A binder for this site on the Ribonucleases P/MRP subunit Pop8-like domain-containing protein of Serendipita vermifera MAFF 305830 has to reconcile different kinds of chemistry in a small space. Along a helix and its neighbouring loops, leucines and aromatic rings lie among acidic, basic and amide side chains. Covering the nonpolar groups releases water favorably, but covering the polar ones is costly unless they receive new partners.

The target sequence is: MPRSKTKPAHRDSLTRLRLTVTPPSKDELLLRQTIQQALEQTFGLSRAFTYFDFVVNETDSDEIVIQVATLDASYFTAALAAFSGHNTFSVKEQVDFLPED

The starting binder, an antibody Fv, is: VH: EVQLQESGPSLVKPSQTLSLTCSVTGDSVTSTSWSWIRKFPGNKLEYMGYIQYTGGTNYHPSLKSRISITRDTSKNQHYLQLSSVTTEDTATYYCANSSTHYWGEGTLVTVSA VL: DIVLTQSPATLSVTPGDSVSLSCRASQSIGSVLHWYQQKSHESPRLLIKYASQRMSGIPSRFSGSGSGTDFTLSINSVETEDFGMYFCQQRQVLPLTFGGGTKLEIK

In silico complex, binder last:
Amino acid sequence: MPRSKTKPAHRDSLTRLRLTVTPPSKDELLLRQTIQQALEQTFGLSRAFTYFDFVVNETDSDEIVIQVATLDASYFTAALAAFSGHNTFSVKEQVDFLPED
Amino acid sequence: EVQLQESGPSLVKPSQTLSLTCSVTGDSVTSTSWSWIRKFPGNKLEYMGYIQYTGGTNYHPSLKSRISITRDTSKNQHYLQLSSVTTEDTATYYCANSSTHYWGEGTLVTVSA
Amino acid sequence: DIVLTQSPATLSVTPGDSVSLSCRASQSIGSVLHWYQQKSHESPRLLIKYASQRMSGIPSRFSGSGSGTDFTLSINSVETEDFGMYFCQQRQVLPLTFGGGTKLEIK
Repeated sequence: MPRSKTKPAHRDSLTRLRLTVTPPSKDELLLRQTIQQALEQTFGLSRAFTYFDFVVNETDSDEIVIQVATLDASYFTAALAAFSGHNTFSVKEQVDFLPED
Repeated sequence: EVQLQESGPSLVKPSQTLSLTCSVTGDSVTSTSWSWIRKFPGNKLEYMGYIQYTGGTNYHPSLKSRISITRDTSKNQHYLQLSSVTTEDTATYYCANSSTHYWGEGTLVTVSA
Repeated sequence: DIVLTQSPATLSVTPGDSVSLSCRASQSIGSVLHWYQQKSHESPRLLIKYASQRMSGIPSRFSGSGSGTDFTLSINSVETEDFGMYFCQQRQVLPLTFGGGTKLEIK
């Protein structure tokens, strides 16, 4: 068997997206449903429940931060940019990282 | 600081409508979504539903025919109405914000003949 | 509805013990699981959101882990103020549901 440990055995790469929401909201339940709706509008029901989590934002800012798998990040940015609904989203920052164990 | 307080009757007769008020201070009822949760005897928690800051509602399917969540922006309050109550609706009722990290103190409502 | 099964139902320990509380979901919920503490005569207190993100002001002896269907709340060196009820809650799929709770009590 080949040795499989040329890289650390950690989780897959993650991406944090810093978003501005208009009108402002930090209502995570509503925002989860809205983001799921955005994915469904652009990519159909099969994408509506793609993994993401909200990340604690320690700044006193109206921005929100979501964490997604890096492989899925383009689905989120495309869906949010195309979304036509009560809230609109703008991506302010995108940062990829490997999670620590 | 966000504070929530439930108020309403502690005793309701079967078949009547349970009506509770949540008073919010330190935030506006239009700035976020607001939830109702109840805790039955025996420590079972049930998420009853919420009202979105847009005014839309979402209810637990088992309660959908009996529940109404509304708000009054001028009083900074939101309300729970649960119709046709039975003794099985006896519980401590809490209001909370959407993320459920700010909770009211809870109010015990007993449904008894 | 997603059923959350918490075990054990009761956990009797001496202060200073380290413990793990289990929450198992009937289907995958990713990491969208919250942990709450409720002491007698108090409202629930959010300890950990999204499986592992400790809320501000929560002591570091509390930690959460897991994803998918199996989740754990760990308390390293239980203190006397930690006794009470612990609930998990999933927020991935409506209706939002809670587990049945674990009672942490003094031995």

All structures and effects on binding described here are a model's predictions, not measurements. Residues are numbered sequentially along each chain, without an antibody numbering scheme. Binder residues are labelled heavy or light, and each step edits the incumbent, the best design so far.

At the outset, heavy Ser33 and Ser98 hydrogen-bond to target Asp27, while CDR-H2 lies against target Leu29, Leu30, Gln33 and His86. The light chain meets target Glu28 and Arg32 and extends over the target segment from Asp53 to Val56.

The first step is heavy Gln52→Phe, in CDR-H2, and the predicted verdict is reduced binding. The glutamine packs against target Leu30, which might seem a natural partner for an aromatic ring, yet the variant cannot be placed on the target with confidence. A rigid ring may be too bulky for a space that suits a flexible amide. The starting design remains the incumbent.

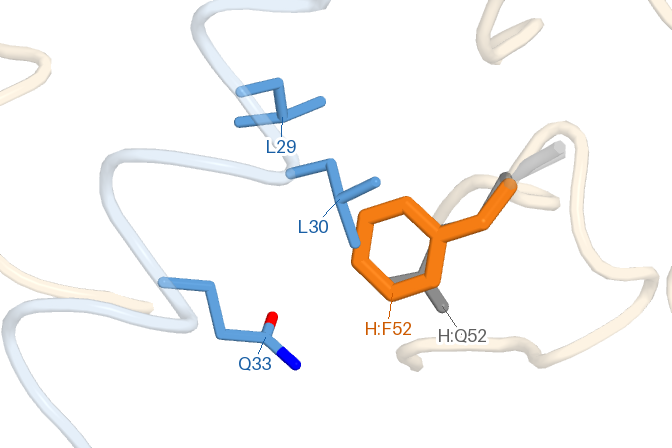
Heavy Gln52→Phe beside target Leu29, Leu30 and Gln33, with the old side chain in gray, the new one in orange and target residues in blue. Each close-up shows one of several predicted models, with close polar atoms joined by dashes; the text goes by what most predictions agree on, which may be fewer bonds.

The affinity of the heavy Tyr50→Phe variant is estimated to be close to that of the incumbent. This CDR-H2 tyrosine rests on target Leu29 and hydrogen-bonds to target Gln33, whereas phenylalanine packs against both. Elsewhere, heavy Ser33 and light Arg91 and Leu94 gain contacts, but light Lys49 loses its salt bridge to target Glu28 and light Gln53 its hydrogen bonds to the target backbone. Gains and losses seem to cancel, and the edit is not kept.

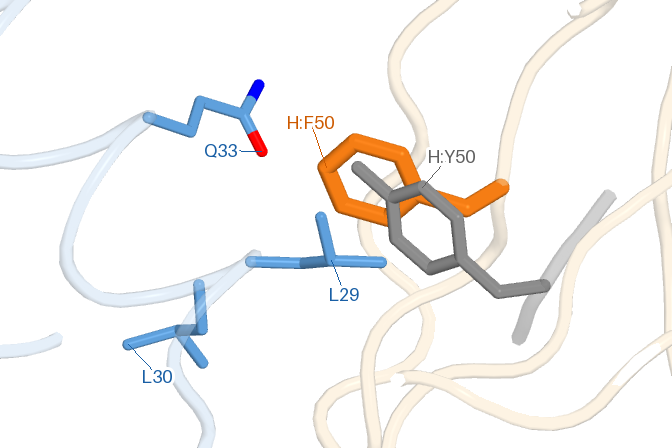
Heavy Tyr50→Phe with target Leu29, Leu30 and Gln33.

For heavy Thr54→Ser, also in CDR-H2, the model expects binding to fall. Threonine lies against target His86, and with serine no reliable pose emerges. Since the hydroxyl survives the edit, the missing methyl group is the likely cause, through lost contact with the histidine or a more mobile loop. Threonine stays.

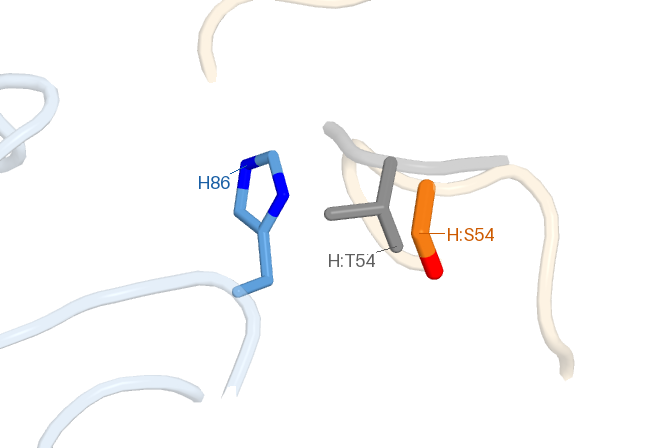
Heavy Thr54→Ser next to target His86.

The complex bearing light Val93→Phe, in CDR-L3, is predicted to be tighter than the incumbent's. Valine has no persistent contact with the target, but phenylalanine reaches target Phe49, Thr50 and Tyr51, an aromatic-rich patch well suited to a nonpolar ring. The pose also shifts: light Ile2 meets target Phe49, light Gln27 bonds to that residue's backbone, and heavy Asn58 settles against target Gln33. The new contacts apparently outweigh the loss of the heavy Ser98 hydrogen bond, the light Lys49 salt bridge and the packing of light Tyr50 on target Phe54. This variant becomes the incumbent.

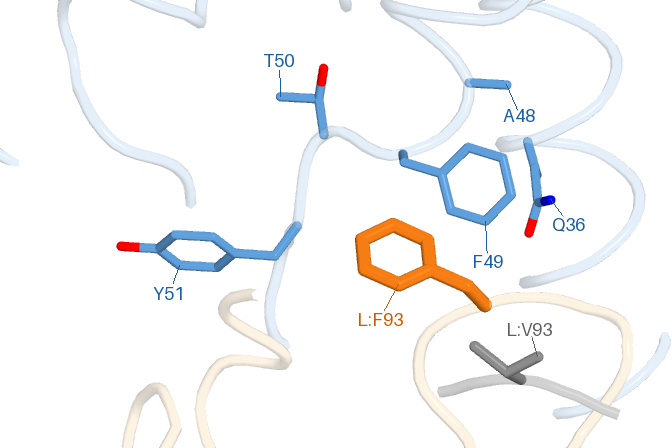
Light Val93→Phe among target Gln36, Ala48, Phe49, Thr50 and Tyr51.

Introduced into CDR-L2, light Tyr50→Phe gives a predicted affinity that is severely compromised. The tyrosine hydroxyl hydrogen-bonds to target Glu28, and without it the model finds no convincing arrangement of the complex. With the light Lys49 salt bridge already gone, the carboxylate may depend on this donor to offset its partial removal from water. The edit is discarded.

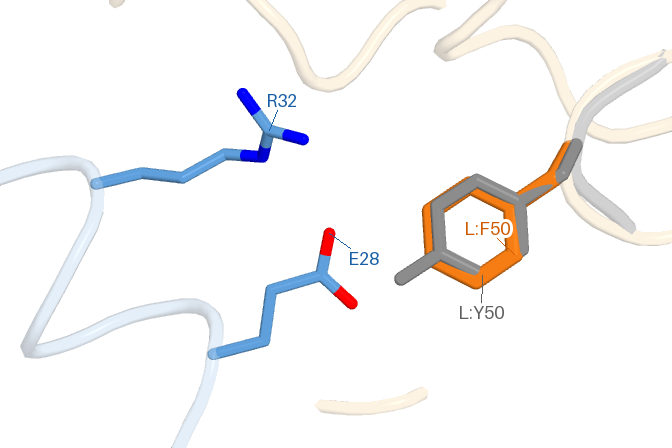
Light Tyr50→Phe near target Glu28 and Arg32, with the variant laid onto the earlier design's pose.

The computed verdict on light Phe93→Tyr is greatly reduced binding. Phenylalanine sits against target Phe49, Thr50 and Tyr51, whereas the tyrosine variant has no dependable pose. The added hydroxyl may clash at the tip of the ring or be buried without a partner. Taken with the valine result, this suggests a space that needs a long side chain with a nonpolar end, and phenylalanine is retained.

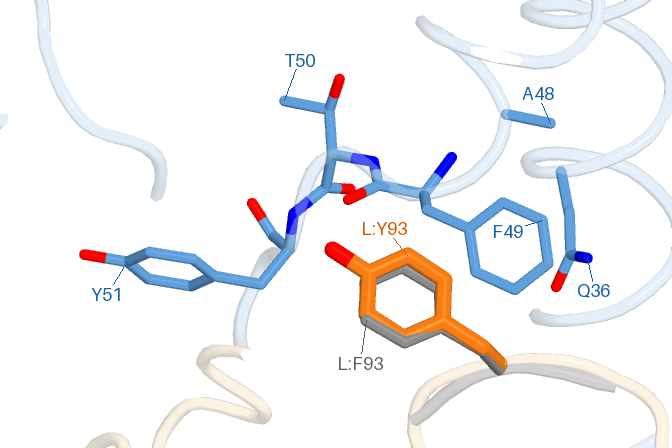
Light Phe93→Tyr, laid onto the earlier design's pose, with target Gln36, Ala48, Phe49, Thr50 and Tyr51.

The affinity of the light Gln92→Ser variant is estimated to be far below the incumbent's. This CDR-L3 glutamine hydrogen-bonds to target Arg32 and to the backbone of target Phe52 while leaning on target Tyr51, so it links the helix to the adjoining loop. Serine is also polar but is probably too short to span that gap, and the variant's placement is uncertain. Glutamine stays.

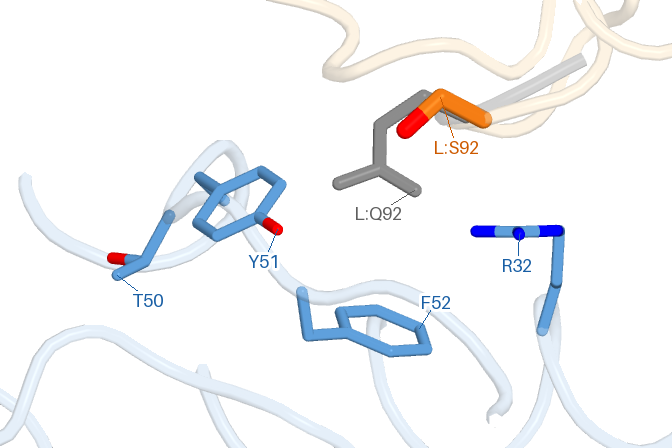
Light Gln92→Ser with target Arg32, Thr50, Tyr51 and Phe52.

For heavy Tyr53→Leu, in CDR-H2, the model expects binding to fall steeply. Tyrosine covers target Ser25 and Leu30 and hydrogen-bonds to the backbone of target Pro24. Leucine keeps the hydrophobic character but lacks both the flat face and the hydroxyl, and no trustworthy pose results. Either loss could be responsible, and the incumbent stands.

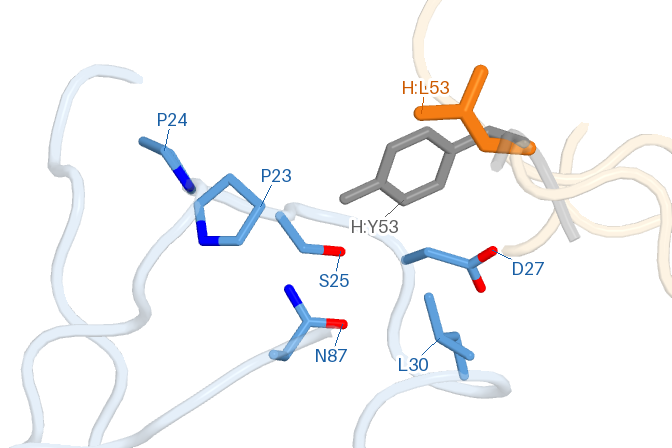
Heavy Tyr53→Leu beside target Pro23, Pro24, Ser25, Asp27, Leu30 and Asn87.

The complex bearing heavy Tyr50→Phe, now tested alongside light Phe93, is predicted to be tighter than the incumbent's. As before, the ring stays on target Leu29 and exchanges its hydrogen bond to target Gln33 for packing. Heavy Ser33 comes against target Leu29 and heavy Ser98 regains target Asp27, while light Gln27 loses the backbone of target Phe49 and light Leu94 leaves target Arg32. The same edit was neutral in the starting design, so its value seems to depend on the shifted pose, where removing the hydroxyl may let the heavy chain sit closer. It is carried forward.

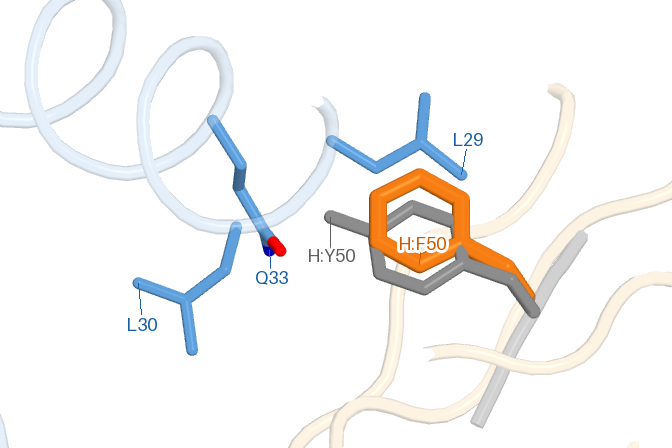
Heavy Tyr50→Phe in the design carrying light Phe93, with target Leu29, Leu30 and Gln33.

Introduced into the binder, heavy Thr54→Asp gives a predicted affinity that is conserved. Aspartate preserves threonine's packing on target His86 and adds a hydrogen bond to it. Heavy Thr32 gains a bond to target Asp27 and light Leu94 returns to target Arg32, but heavy Ser33 slips off target Leu29 and heavy Gln52 loses a bond to target Gln33. Given the earlier serine result, enough bulk to meet the histidine may matter more here than a methyl group as such. With no net gain, threonine remains.

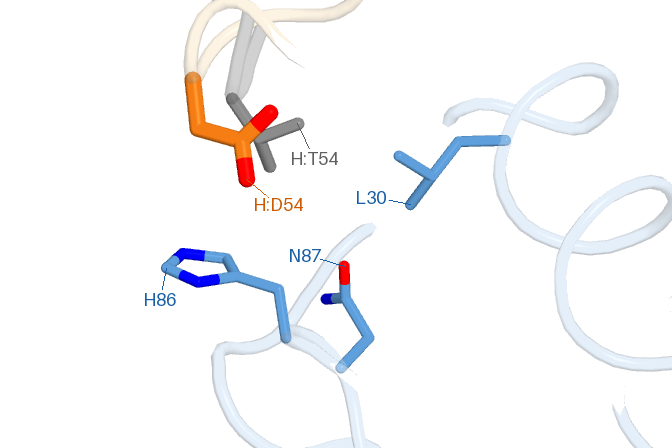
Heavy Thr54→Asp with target Leu30, His86 and Asn87.

The modelled verdict on heavy Ser98→Asn, in CDR-H3, is unchanged binding. Serine hydrogen-bonds to target Asp27, while asparagine packs against target Leu29 instead. One modest contact appears to replace another, and the edit is not adopted.

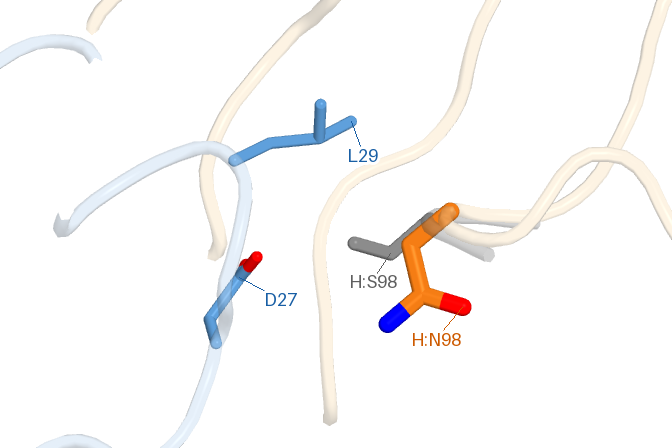
Heavy Ser98→Asn near target Asp27 and Leu29.

The affinity of the heavy Ser98→Phe variant is likewise estimated to be near the incumbent's. The ring gives up the bond to target Asp27 and only grazes target Leu29. That bond therefore seems dispensable, perhaps because heavy Ser33 also serves the carboxylate, and a large side chain appears to gain little where it finds so little to cover. Serine stays.

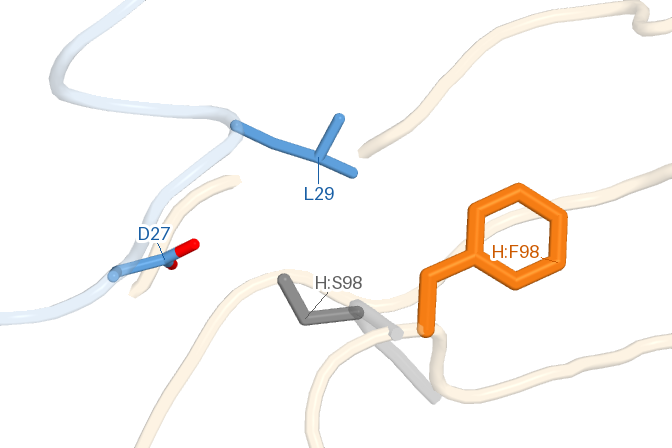
Heavy Ser98→Phe near target Asp27 and Leu29.

For heavy Asn58→Val, in CDR-H2, the model expects binding to rise. Both side chains pack against target Gln33. Light Leu94 recovers target Arg32, while heavy Ser33 loses target Leu29 and heavy Gln52 its bond to target Gln33. These exchanges do not clearly explain the gain, although valine may be cheaper to bury than an amide that makes no hydrogen bond to the target. The variant becomes the incumbent.

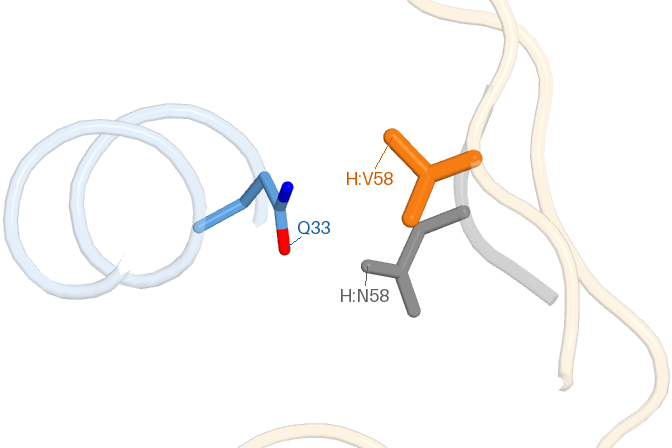
Heavy Asn58→Val against target Gln33.

The complex bearing light Leu96→Gly, in CDR-L3, is predicted to be much looser than the incumbent's. Leucine packs on target Leu29, and glycine makes no lasting contact. The surrounding loop is disturbed too: light Gln92 loses the backbone of target Phe52, light Phe93 leaves target Thr50, and the backbone bond to target Gln36 passes from light Leu94 to light Gln92. A cavity and a more flexible loop probably both contribute, and a restored bond from heavy Gln52 to target Gln33 does not compensate. Leucine is retained.

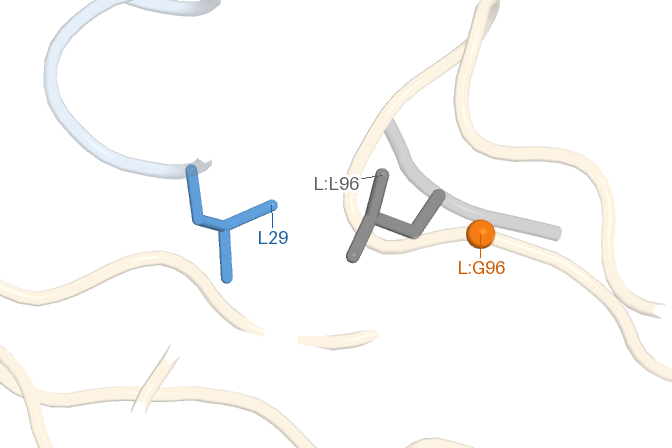
Light Leu96→Gly beside target Leu29.

Introduced into CDR-L1, light Ser28→Phe gives a predicted affinity that is improved. Serine makes no consistent contact, whereas phenylalanine reaches target Lys7 and Tyr51. The lysine's aliphatic stem and the tyrosine's ring both offer suitable surfaces, so the edit plausibly extends the patch already held by light Phe93. Heavy Gln52 also regains its bond to target Gln33, and light Tyr50 now packs on target Glu28. The edit is kept.

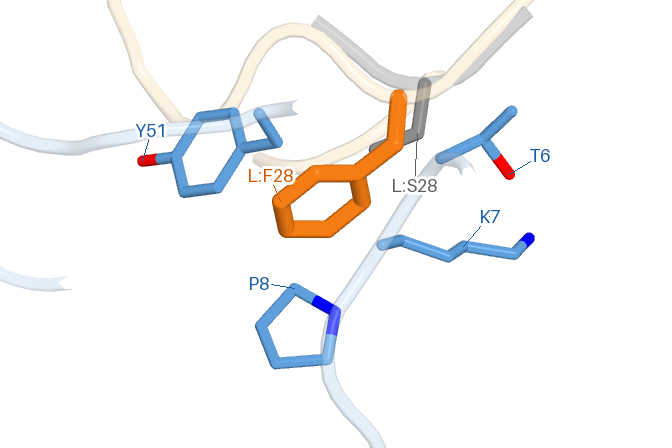
Light Ser28→Phe with target Thr6, Lys7, Pro8 and Tyr51.

The computed verdict on heavy Phe50→Tyr, a return to the original residue, is greatly reduced binding. Tyrosine still touches target Leu29, but it gives up the packing on target Gln33 and bonds to the backbone of target Leu30. Heavy Thr32 and the backbone of heavy Ser33 lose their bonds to target Asp27, as does heavy Gln52 to target Gln33. A hydroxyl that was tolerated in the starting pose now seems to displace its neighbours, so phenylalanine stays.

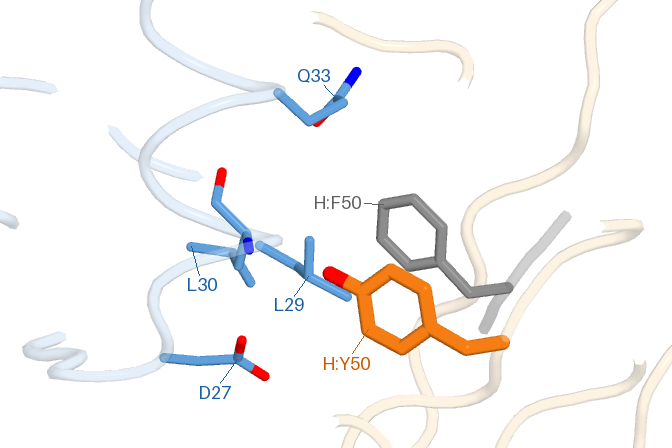
Heavy Phe50→Tyr among target Asp27, Leu29, Leu30 and Gln33.

The best design overall carries heavy Tyr50→Phe/Asn58→Val and light Ser28→Phe/Val93→Phe. Its interface is modelled with confidence, and it is predicted to bind far better than the starting design.

Its sequence is: VH: EVQLQESGPSLVKPSQTLSLTCSVTGDSVTSTSWSWIRKFPGNKLEYMGFIQYTGGTVYHPSLKSRISITRDTSKNQHYLQLSSVTTEDTATYYCANSSTHYWGEGTLVTVSA VL: DIVLTQSPATLSVTPGDSVSLSCRASQFIGSVLHWYQQKSHESPRLLIKYASQRMSGIPSRFSGSGSGTDFTLSINSVETEDFGMYFCQQRQFLPLTFGGGTKLEIK

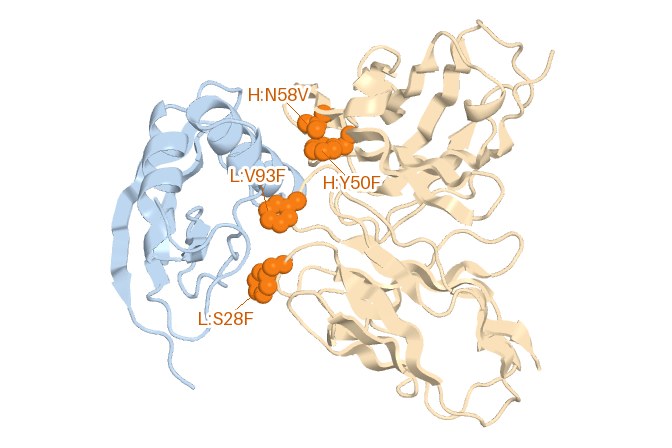
The whole final complex, with the target in pale blue, the binder in pale orange and the side chains that differ from the start as orange spheres.

For this target, the predictions favor nonpolar cover on two surfaces. Phenylalanines at light 93 and light 28 suit the patch around target Phe49 and Tyr51, while heavy Phe50, heavy Val58 and light Leu96 enclose target Leu29 and Gln33 on the helix. Around these, they favor polar side chains of the proper reach: light Tyr50 for target Glu28, light Gln92 between target Arg32 and the Phe52 backbone, and heavy Tyr53 over target Pro24, Ser25 and Leu30. Heavy Thr32 and Ser33 hold target Asp27 in the model, though neither is tested by an edit. Heavy 54 accepts threonine or aspartate against target His86, and heavy 98 is permissive.

The predictions disfavor phenylalanine at heavy 52, smaller side chains at heavy 53, light 92 and light 96, and serine at heavy 54. They also call for deciding each aromatic hydroxyl by its surroundings: it is best kept at light 50, where it meets a carboxylate, and avoided at light 93 and, once light Phe93 has shifted the pose, at heavy 50.